What a DUF6036 domain protein wants from a minibinder, mutation by mutation

Target, a DUF6036 domain-containing protein from an Actinomycetes bacterium (possibly one domain of it): MDLFERNDVERLIKLLAIKLDEAGVVGTVSIVGGAAISLQYVHDRDSTTDIDALFPQSQAVRSVIEEISKSENLPKDWINDAVTAYVPFEVSNMWLDLFSIGEVTVRVASAELLLAMKLRADRGLRDRDDIYNLLVICGCKSILEVEEIYEKFHHQEVMDGRTRQVVKEMMATLRREDK
Starting binder, 65 residues: GFADYPPEERRRKFERNTAGTREELRSVREAAAKDPGENAAQYRAHFERLTSDFNRFVAEYEALQ

Folding the sequences together gives this model.
């Protein structure tokens, strides 16, 4: 039972924000990956194994994360920031604020950021349902628009040919269904 | 990659992405200068990643010239 359903993710993130506020933390928790998709965009999405997030690098935050791990009987890395180096720095329209408790803000990645990250990490092969749903949510109508989103968040890359071809096939399916 | 596009499109992508990378590097450097605390390691990691990825990006473009 190492998988988190959407209700578990929502409950744990609210608990985190409450505990961070109680600890006097001022800052932002920024959720990405499957947890972000589940929370904001695709509520019936399959469960996720952990919560990928960015959060302040303080002892208080780490102590709260460990406290919740113990009280909820979760792995120590139930929420983790391993993705920090892979999240673009200060690109516009990256985040959607979800809620605040005191001076703690919780936000999720935008649909465009999630799409760009999925296309880079998965090469369009393993997370096809996520990519398909994000293409719809972003309103992408052509491969050019998808390439623009990808390069907006990954300035140091051009989309690889395999991923580009898979996306083109998905886009063709979307156009047929829009009839 | 770059090889999937005609030369004119490769050049436009290279120029736009280079400008974007330079701006991103500037932003990281400025944020690091303003926040000399607990986030220093995160800013350093971003800067190192961007620099490494950009060097590879340039090499990939130049390999097709």
């Amino acid at each position: 039972m190492d998988l988190f359903e959407r209700n578990d993710v929502e409950r744990l993130i609210k608990l985190l924000a409450i505990k961070l506020d109680e600890a006097g933390v001022v800052g932002t928790v920024s959720i990405v990956g499957g947890a972000a998709i589940s929370l904001q965009y695709v509520h019936d999405r399959d469960s996720t194994t952990d919560i990928d997030a960015l959060f302040p690098q303080s002892q208080a935050v780490r102590s709260v994360i460990e406290e919740i791990s113990k009280s909820e009987n979760l792995p120590k890395d139930w929420i983790n920031d391993a993705v920090t180096a892979y999240v673009p720095f200060e690109v516009s329209n990256m985040w959607l604020d979800l809620f605040s408790i005191g001076e703690v803000t919780v936000r999720v990645a935008s649909a465009e950021l999630l799409l760009a990250m999925k296309l880079r990490a998965d090469r369009g092969l393993r997370d096809r349902d996520d990519i398909y749903n994000l293409l719809v949510i972003c309103g992408c109508k052509s491969i050019l628009e998808v390439e623009e989103i990808y390069e907006k968040f990954h300035h140091q890359e051009v989309m690889d040919g395999r991923t580009r071809q898979v996306v083109k096939e998905m886009m063709a399916t979307l156009r047929r269904e829009d009839k | 990659g770059f090889a999937d596009y005609p030369p004119e499109e490769r050049r436009r992508k290279f120029e736009r992405n280079t400008a974007g990378t330079r701006e991103e590097l500037r932003s990281v450097r400025e944020a690091a200068a303003k926040d000399p605390g607990e986030n220093a390691a995160q800013y350093r990691a971003h800067f190192e990643r961007l620099t490494s990825d950009f060097n590879r990006f340039v090499a990939e473009y130049e390999a097709l010239q």

The site on the target combines a loop running from Leu54 to Ser58, a stretch from Thr84 to Glu90 with Phe89 exposed, and a third region from Glu147 to Arg164 that is rich in acids. Arg62 and Arg120 add positive charge. The starting binder lays two helices and a loop at its N-terminus across this. Its Ser27, Val28, Ala31 and Tyr43 all pack against the target's Phe89, while Lys13 and Arg16 pair with acids. The structures and the binding outcomes below are all computed, judged from modelled complexes and how their interfaces scored; nothing was measured.

The first candidate carried G1M + Q42F. Gly1, in the N-terminal loop, shared a backbone-to-backbone hydrogen bond with the target's Met159, and Gln42, on the second helix, packed on Gln57 and Thr84. Against the parent, the G1M + Q42F variant was predicted to tie on affinity, so the parent stayed. Met1 ended up merely near Val158 and Met159, and Phe42 kept only Thr84. The binder's Tyr5 swapped its hydrogen bonds to Glu147 and Arg164 for one to the backbone of Met159. Small gains and losses probably cancelled out.

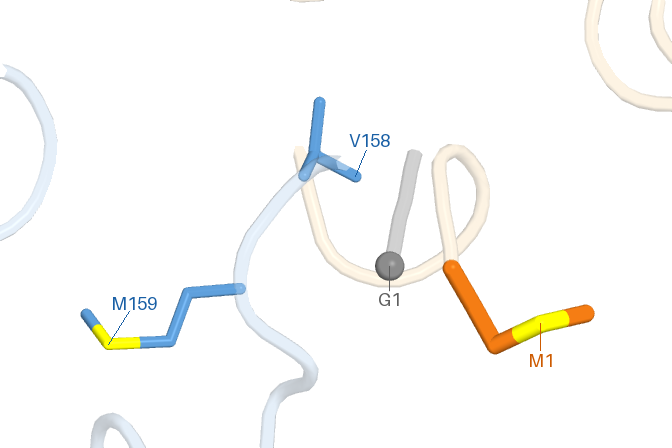
G1M in close-up, with the old side chain in gray, the new one in orange and the target's Val158 and Met159 in blue. Each close-up shows one of several predicted models, with close polar atoms joined by dashes; the text counts only contacts that most of the models share.

Next came Y5I + L50E + F54Y. Tyr5 hydrogen-bonded to the target's Glu147 and Arg164 and packed on both as well as Val158; Leu50 and Phe54, on the second helix, only grazed Gln156. The binder bearing Y5I + L50E + F54Y was predicted to underperform the parent, which was kept. The modelled pose shifted, leaving Ile5 and Glu50 without steady contacts, though Tyr54 now packed on Ala85. Isoleucine has no hydroxyl to hydrogen-bond with, which may be part of it, but the three changes can't be separated.

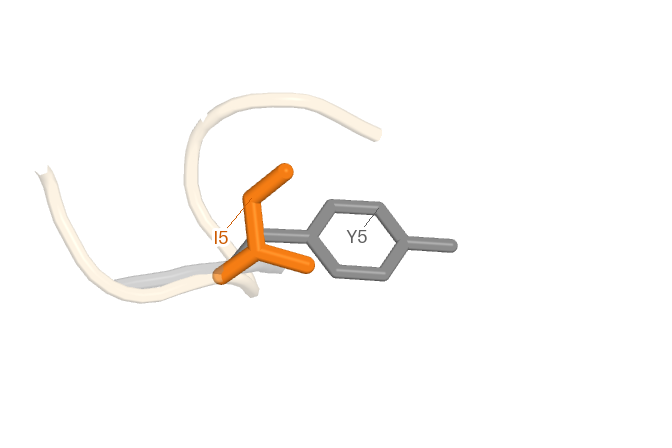
Y5I in close-up, with the old binder laid onto the new pose; no target residue is close enough to be drawn.

S27R + V28L changed two neighbors on the first helix, both packed on the target's Phe89. With S27R + V28L in the binder, its complex with the target was predicted to form more readily, and this candidate became the new parent. Arg27 still packed on Phe89 and added a hydrogen bond to the backbone of Glu90, and Leu28 stayed on Phe89. Lys13 lost its salt bridge with Glu147 but kept the one with Glu151. A plausible reason is that both new side chains are larger, and so can cover more of the Phe89 region.

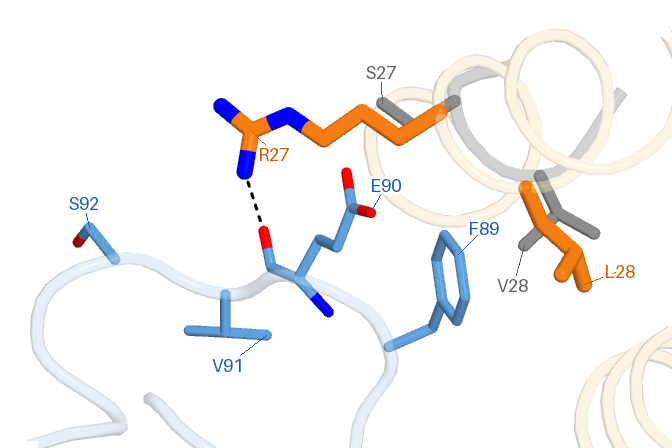
S27R and V28L in close-up, with the target's Phe89, Glu90, Val91 and Ser92.

On that new parent, D4N + R27Y + N39M was tried. Asp4 sat loosely near Met159, Asp160 and Gly161; Arg27 had the Phe89 and Glu90 contacts just described; Asn39, at the start of the second helix, hydrogen-bonded to the backbone of Gln57 and packed on it. D4N + R27Y + N39M against the target: predicted strongly unfavorable, and the parent stayed. The model gave no pose worth trusting, so new contacts can't be read. Methionine can't replace the hydrogen bond from Asn39's side chain, which may have contributed.

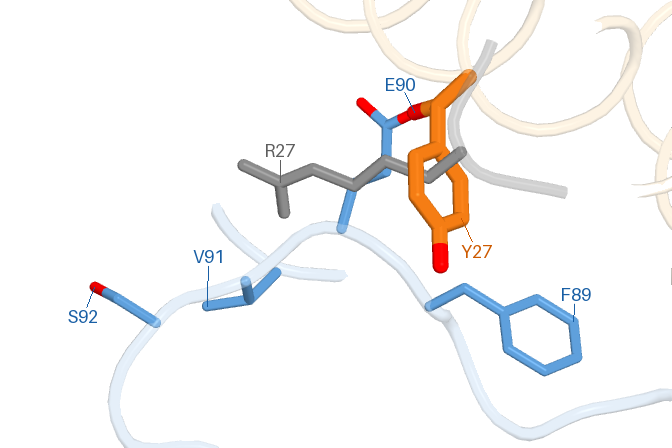
R27Y in close-up, with the target's Phe89, Glu90, Val91 and Ser92.

E24D + L28I + E38Q came next. Glu24, mid-helix, hydrogen-bonded to the backbone of Phe89 and to His155 and Gln156, and packed on Phe89. Leu28 packed on Phe89, and Glu38, in the loop between the helices, packed on Ser58. Introducing E24D + L28I + E38Q into the binder greatly decreased its predicted affinity for the target, so the parent was kept. Asp24 hovered near His155 and Gln156 with no firm contact, Ile28 held on to Phe89, and Gln38 was only close to Gln57. Aspartate is shorter than glutamate, so lost reach at 24 is a fair guess.

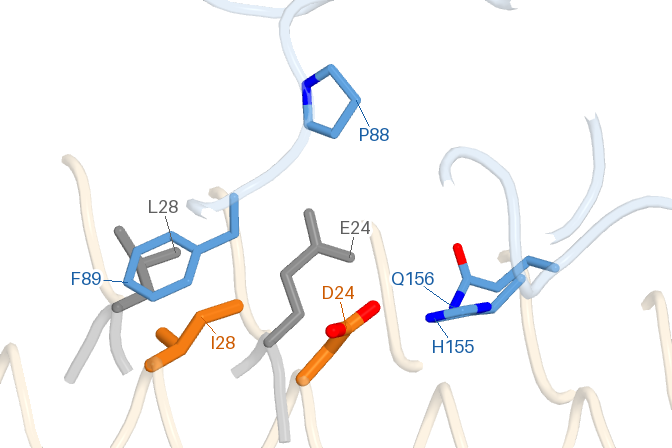
E24D and L28I in close-up, with the target's Pro88, Phe89, His155 and Gln156.

In G20Y + E24D + F57Y, Gly20 gave a backbone hydrogen bond to His155, Glu24 had the contacts above, and Phe57, late in the second helix, packed on Gln156 and Glu157. Where G20Y + E24D + F57Y is made, this binder's affinity was predicted to slip a long way; the parent stayed. The modelled pose was too uncertain to show what the new residues touch. One possible problem is bulk, since Tyr20 puts a large side chain where glycine had none.

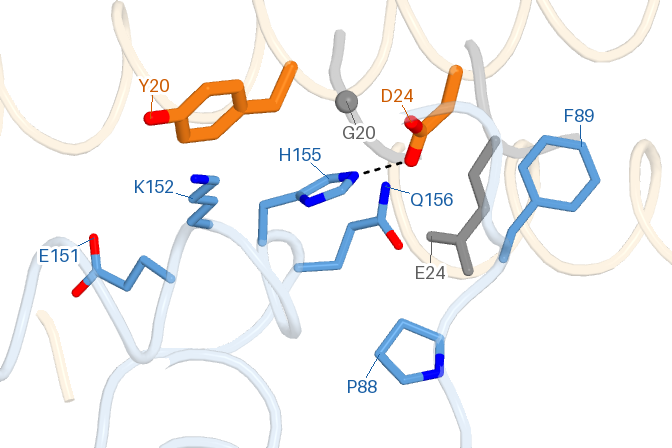
G20Y and E24D in close-up, with the target's Pro88, Phe89, Glu151, Lys152, His155 and Gln156.

E24D + E38N + H46Y touched Glu24 and Glu38 again, plus His46 on the second helix, which packed on Thr84 and Phe89. Against the parent, this variant was predicted to lose heavily on affinity, and it was dropped. Asp24 kept a hydrogen bond to His155 but let go of Phe89, and Asn38 touched nothing steadily. Tyr46 stayed on Phe89 and hydrogen-bonded to the backbone of Val87. Elsewhere, Asn39 lost its hydrogen bond to Gln57. The shorter side chains at 24 and 38 probably reach less of the target.

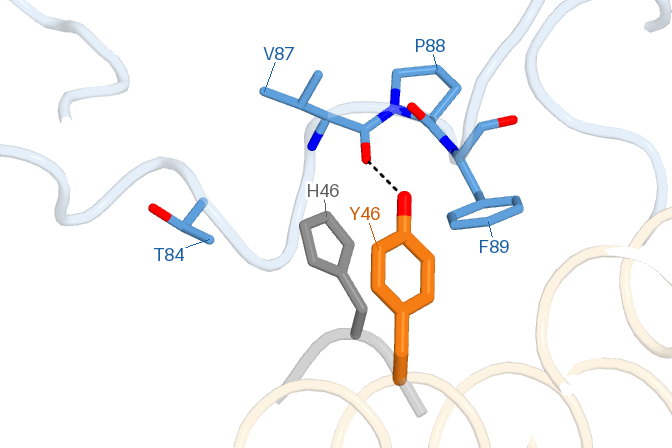
H46Y in close-up, with the target's Thr84, Val87, Pro88 and Phe89.

F2L + H46R + S52R combined a loop residue packed on Val158 (Phe2), the same His46, and Ser52, which had no steady contact. The binder bearing F2L + H46R + S52R was predicted to outperform the parent, and it took over as the new parent. Leu2 still packed on Val158, Arg46 still packed on Thr84 and Phe89, and Arg52 touched nothing steadily. Asn17 gained a hydrogen bond to Glu151. The contacts at the mutated positions barely changed, so they don't explain the gain.

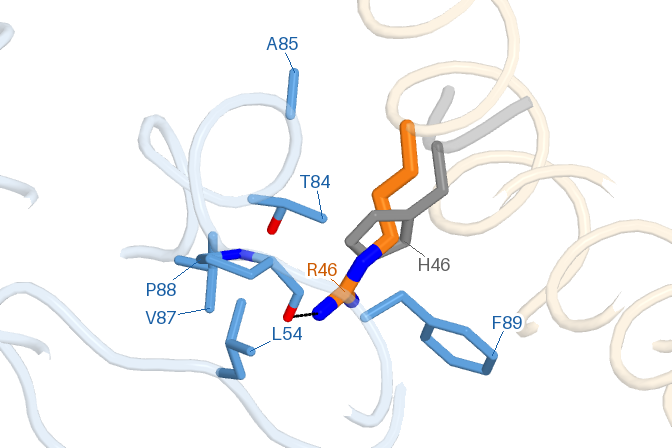
H46R in close-up, with the target's Leu54, Thr84, Ala85, Val87, Pro88 and Phe89.

R22L + K34R + N55G changed three binder residues, none of which had steady contact with the target. If the binder undergoes R22L + K34R + N55G, its complex with the target is expected to form about as readily; the parent was kept. Arg34 came near Glu90, the other two still touched nothing, and Thr21 lost a hydrogen bond to the backbone of Gln156. Little change is reasonable for positions this far from the action.

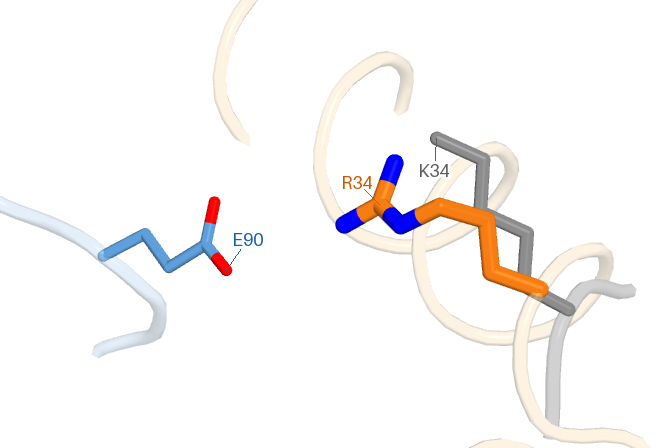
K34R in close-up, with the target's Glu90.

E15Q + R49Q paired Glu15, which had no contact, with Arg49 on the second helix. Arg49 hydrogen-bonded to the backbone of Ala85 and packed on Ala85 and Tyr86, despite sitting near the like-charged Arg120. E15Q + R49Q against the target: predicted unfavorable, so the parent stayed. The pose moved and Gln49 touched nothing steadily. Glutamine is shorter than arginine, which may be why that anchor was lost.

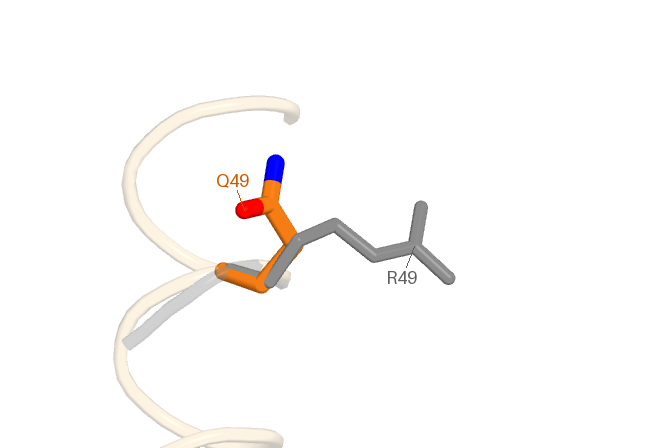
R49Q in close-up, with the old binder laid onto the new pose; no target residue is close enough to be drawn.

E15Q + R49Q + E62R repeated that pair and added a change at Glu62, near the C-terminus, which had no contact. Introducing E15Q + R49Q + E62R into the binder greatly decreased its predicted affinity for the target, and the parent was kept. The pose shifted again, with none of the three new residues in steady contact. The drop was larger than for the pair alone, so E62R appears to hurt in this setting, though the contacts don't say why.

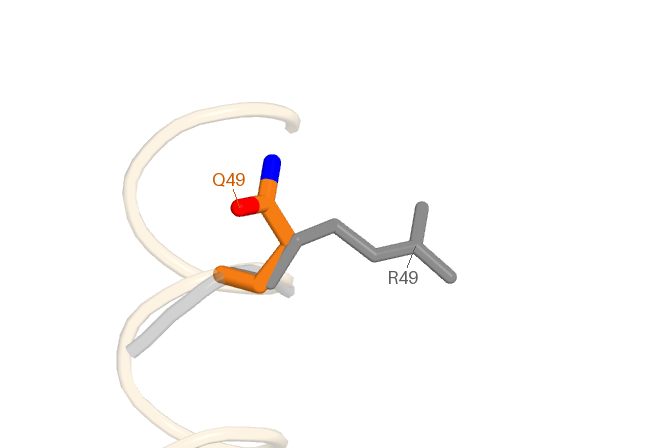
R49Q in close-up from the E62R-bearing candidate, with the old binder laid onto the new pose; no target residue is close enough to be drawn.

K13E + E24S hit two first-helix residues. Lys13 made salt bridges with Glu147 and Glu151 and packed on Glu151 and Val158; Glu24 hydrogen-bonded to the backbone of Phe89 and packed on it. Where K13E + E24S is made, this binder's affinity was predicted to slip severely, so the parent stayed. No reliable pose came out. Glu13 would put a negative charge where two target acids had been paired with a positive one, a likely source of repulsion.

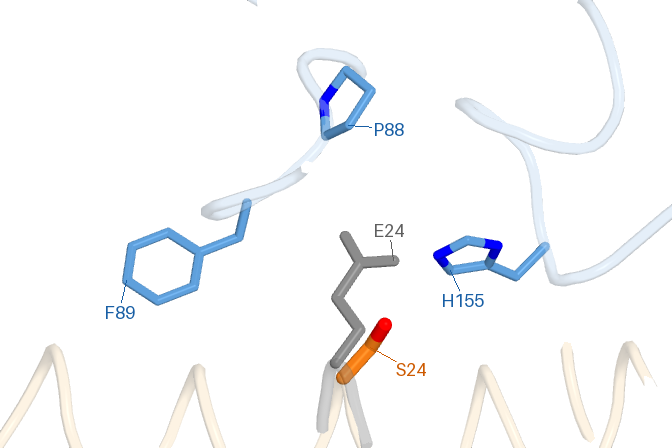
E24S in close-up, with the variant laid onto the earlier design's pose, and the target's Pro88, Phe89 and His155.

In Y5E + E38T + R46K, Tyr5 had its contacts with Glu147, Val158 and Arg164, Glu38 now made a salt bridge with Arg62 and packed on Gln57 and Ser58, and Arg46 packed on Thr84 and Phe89. Against the parent, the variant was predicted to lose on affinity by a wide margin, and it went no further. The pose changed, and none of the three new residues held a steady contact. Threonine has no charge to pair with Arg62, and that is one likely cost among several.

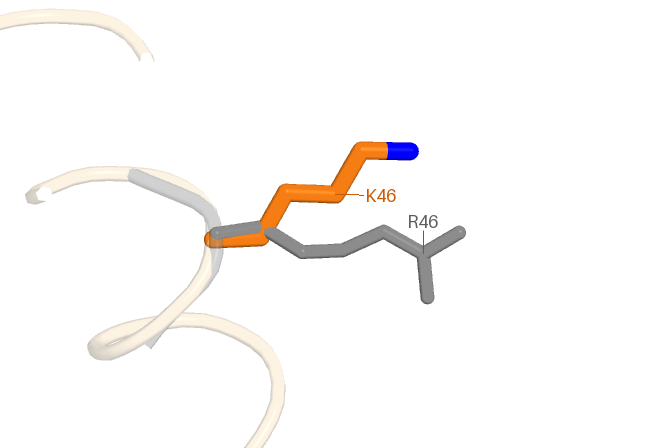
R46K in close-up, with the old binder laid onto the new pose; no target residue is close enough to be drawn.

E24D + R49Y returned to Glu24, still on Phe89, and Arg49, still on Ala85 and Tyr86. The binder bearing E24D + R49Y was predicted to underperform the parent, which was kept. Asp24 hydrogen-bonded to His155 but no longer reached Phe89, Tyr49 packed on Ala85 alone, and Arg46 came off Phe89. The shorter acid and the lost arginine hydrogen bond both plausibly count here.

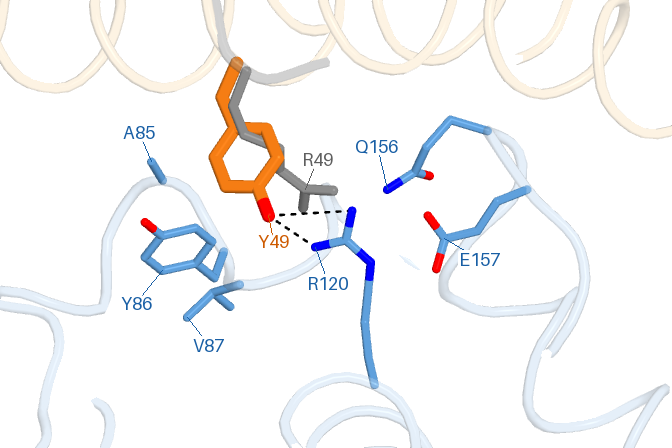
R49Y in close-up, with the target's Ala85, Tyr86, Val87, Arg120, Gln156 and Glu157.

R27I + Q42E + L50M involved Arg27, packed on Phe89 and Glu90; Gln42, hydrogen-bonded to the backbone of Phe55 and packed on Gln57 and Thr84; and Leu50, packed on Gln156. With R27I + Q42E + L50M, the complex was predicted to form far less readily, so the parent stayed. Ile27 kept Phe89 only, Glu42 lost all steady contact, and Met50 was merely near Gln156. Gly1 also lost its backbone hydrogen bond with Met159. A new negative charge at 42 may suit this spot poorly, but nothing isolates it.

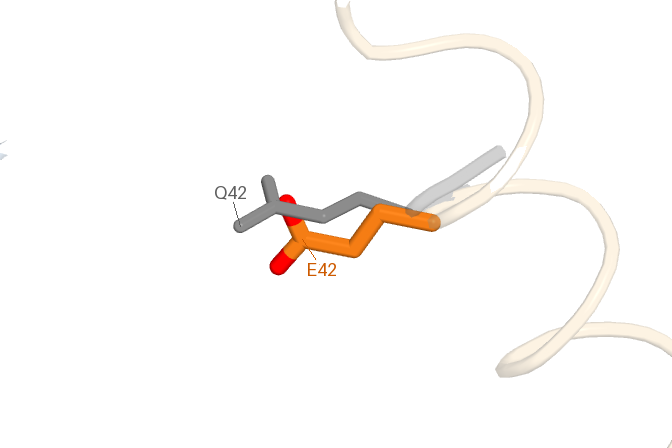
Q42E in close-up, with the old binder laid onto the new pose; no target residue is close enough to be drawn.

R27S + Q42F changed the same Arg27 and Gln42. R27S + Q42F against the target: no real effect predicted, and the parent was kept. Ser27 packed on Phe89 but not Glu90. Phe42 gave up the hydrogen bond to Phe55 and packed on Leu54, Thr84 and Phe89 instead. Arg46 moved off Thr84 and Phe89, and hydrogen-bonded to the backbone of Ala85. The added nonpolar contact probably offset the lost polar ones.

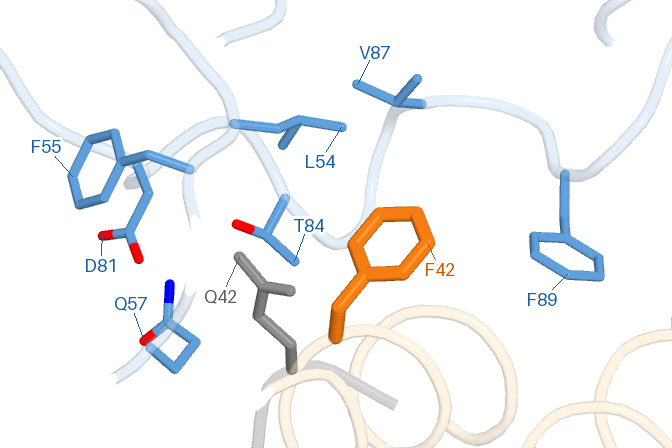
Q42F in close-up, with the target's Leu54, Phe55, Gln57, Asp81, Thr84, Val87 and Phe89.

That leaves the F2L + H46R + S52R candidate, built on S27R + V28L, as the overall best, predicted to bind far better than the starting binder.

Best design: GLADYPPEERRRKFERNTAGTREELRRLREAAAKDPGENAAQYRARFERLTRDFNRFVAEYEALQ

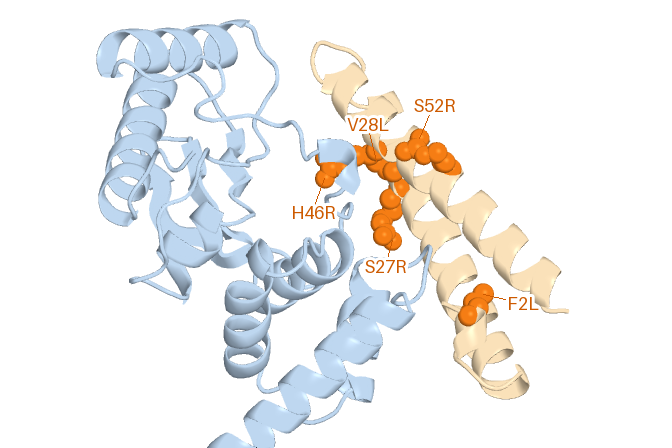
The whole final complex, with the target in pale blue, the binder in pale orange and the side chains that differ from the start as orange spheres.

So what does this target want? The predictions favor covering Phe89 from the first helix, with Leu at 28 and a long acid at 24. Every candidate that shortened Glu24 to Asp or Ser was predicted to lose, though always with other mutations along. Arg27 arrived in a winning pair, but Ser27 later tied alongside Q42F, so it looks helpful rather than essential. On the second helix, keep Arg at 49, where Gln and Tyr both came out worse in company, and Arg at 46, where Lys and Tyr did too. Position 42 seems to accept Gln or Phe, but probably not Glu.

Near the target's acids, keep Lys13 positive and keep Tyr5, since neither Ile nor Glu held its contacts. Glu38, facing Arg62, and Asn39, bonded to the Gln57 backbone, also look worth leaving alone. Avoid adding negative charge opposite Glu147 and Glu151, and don't assume that a residue without contacts is free to change: R22L + K34R + N55G was tolerated, but E62R seemed to make things worse.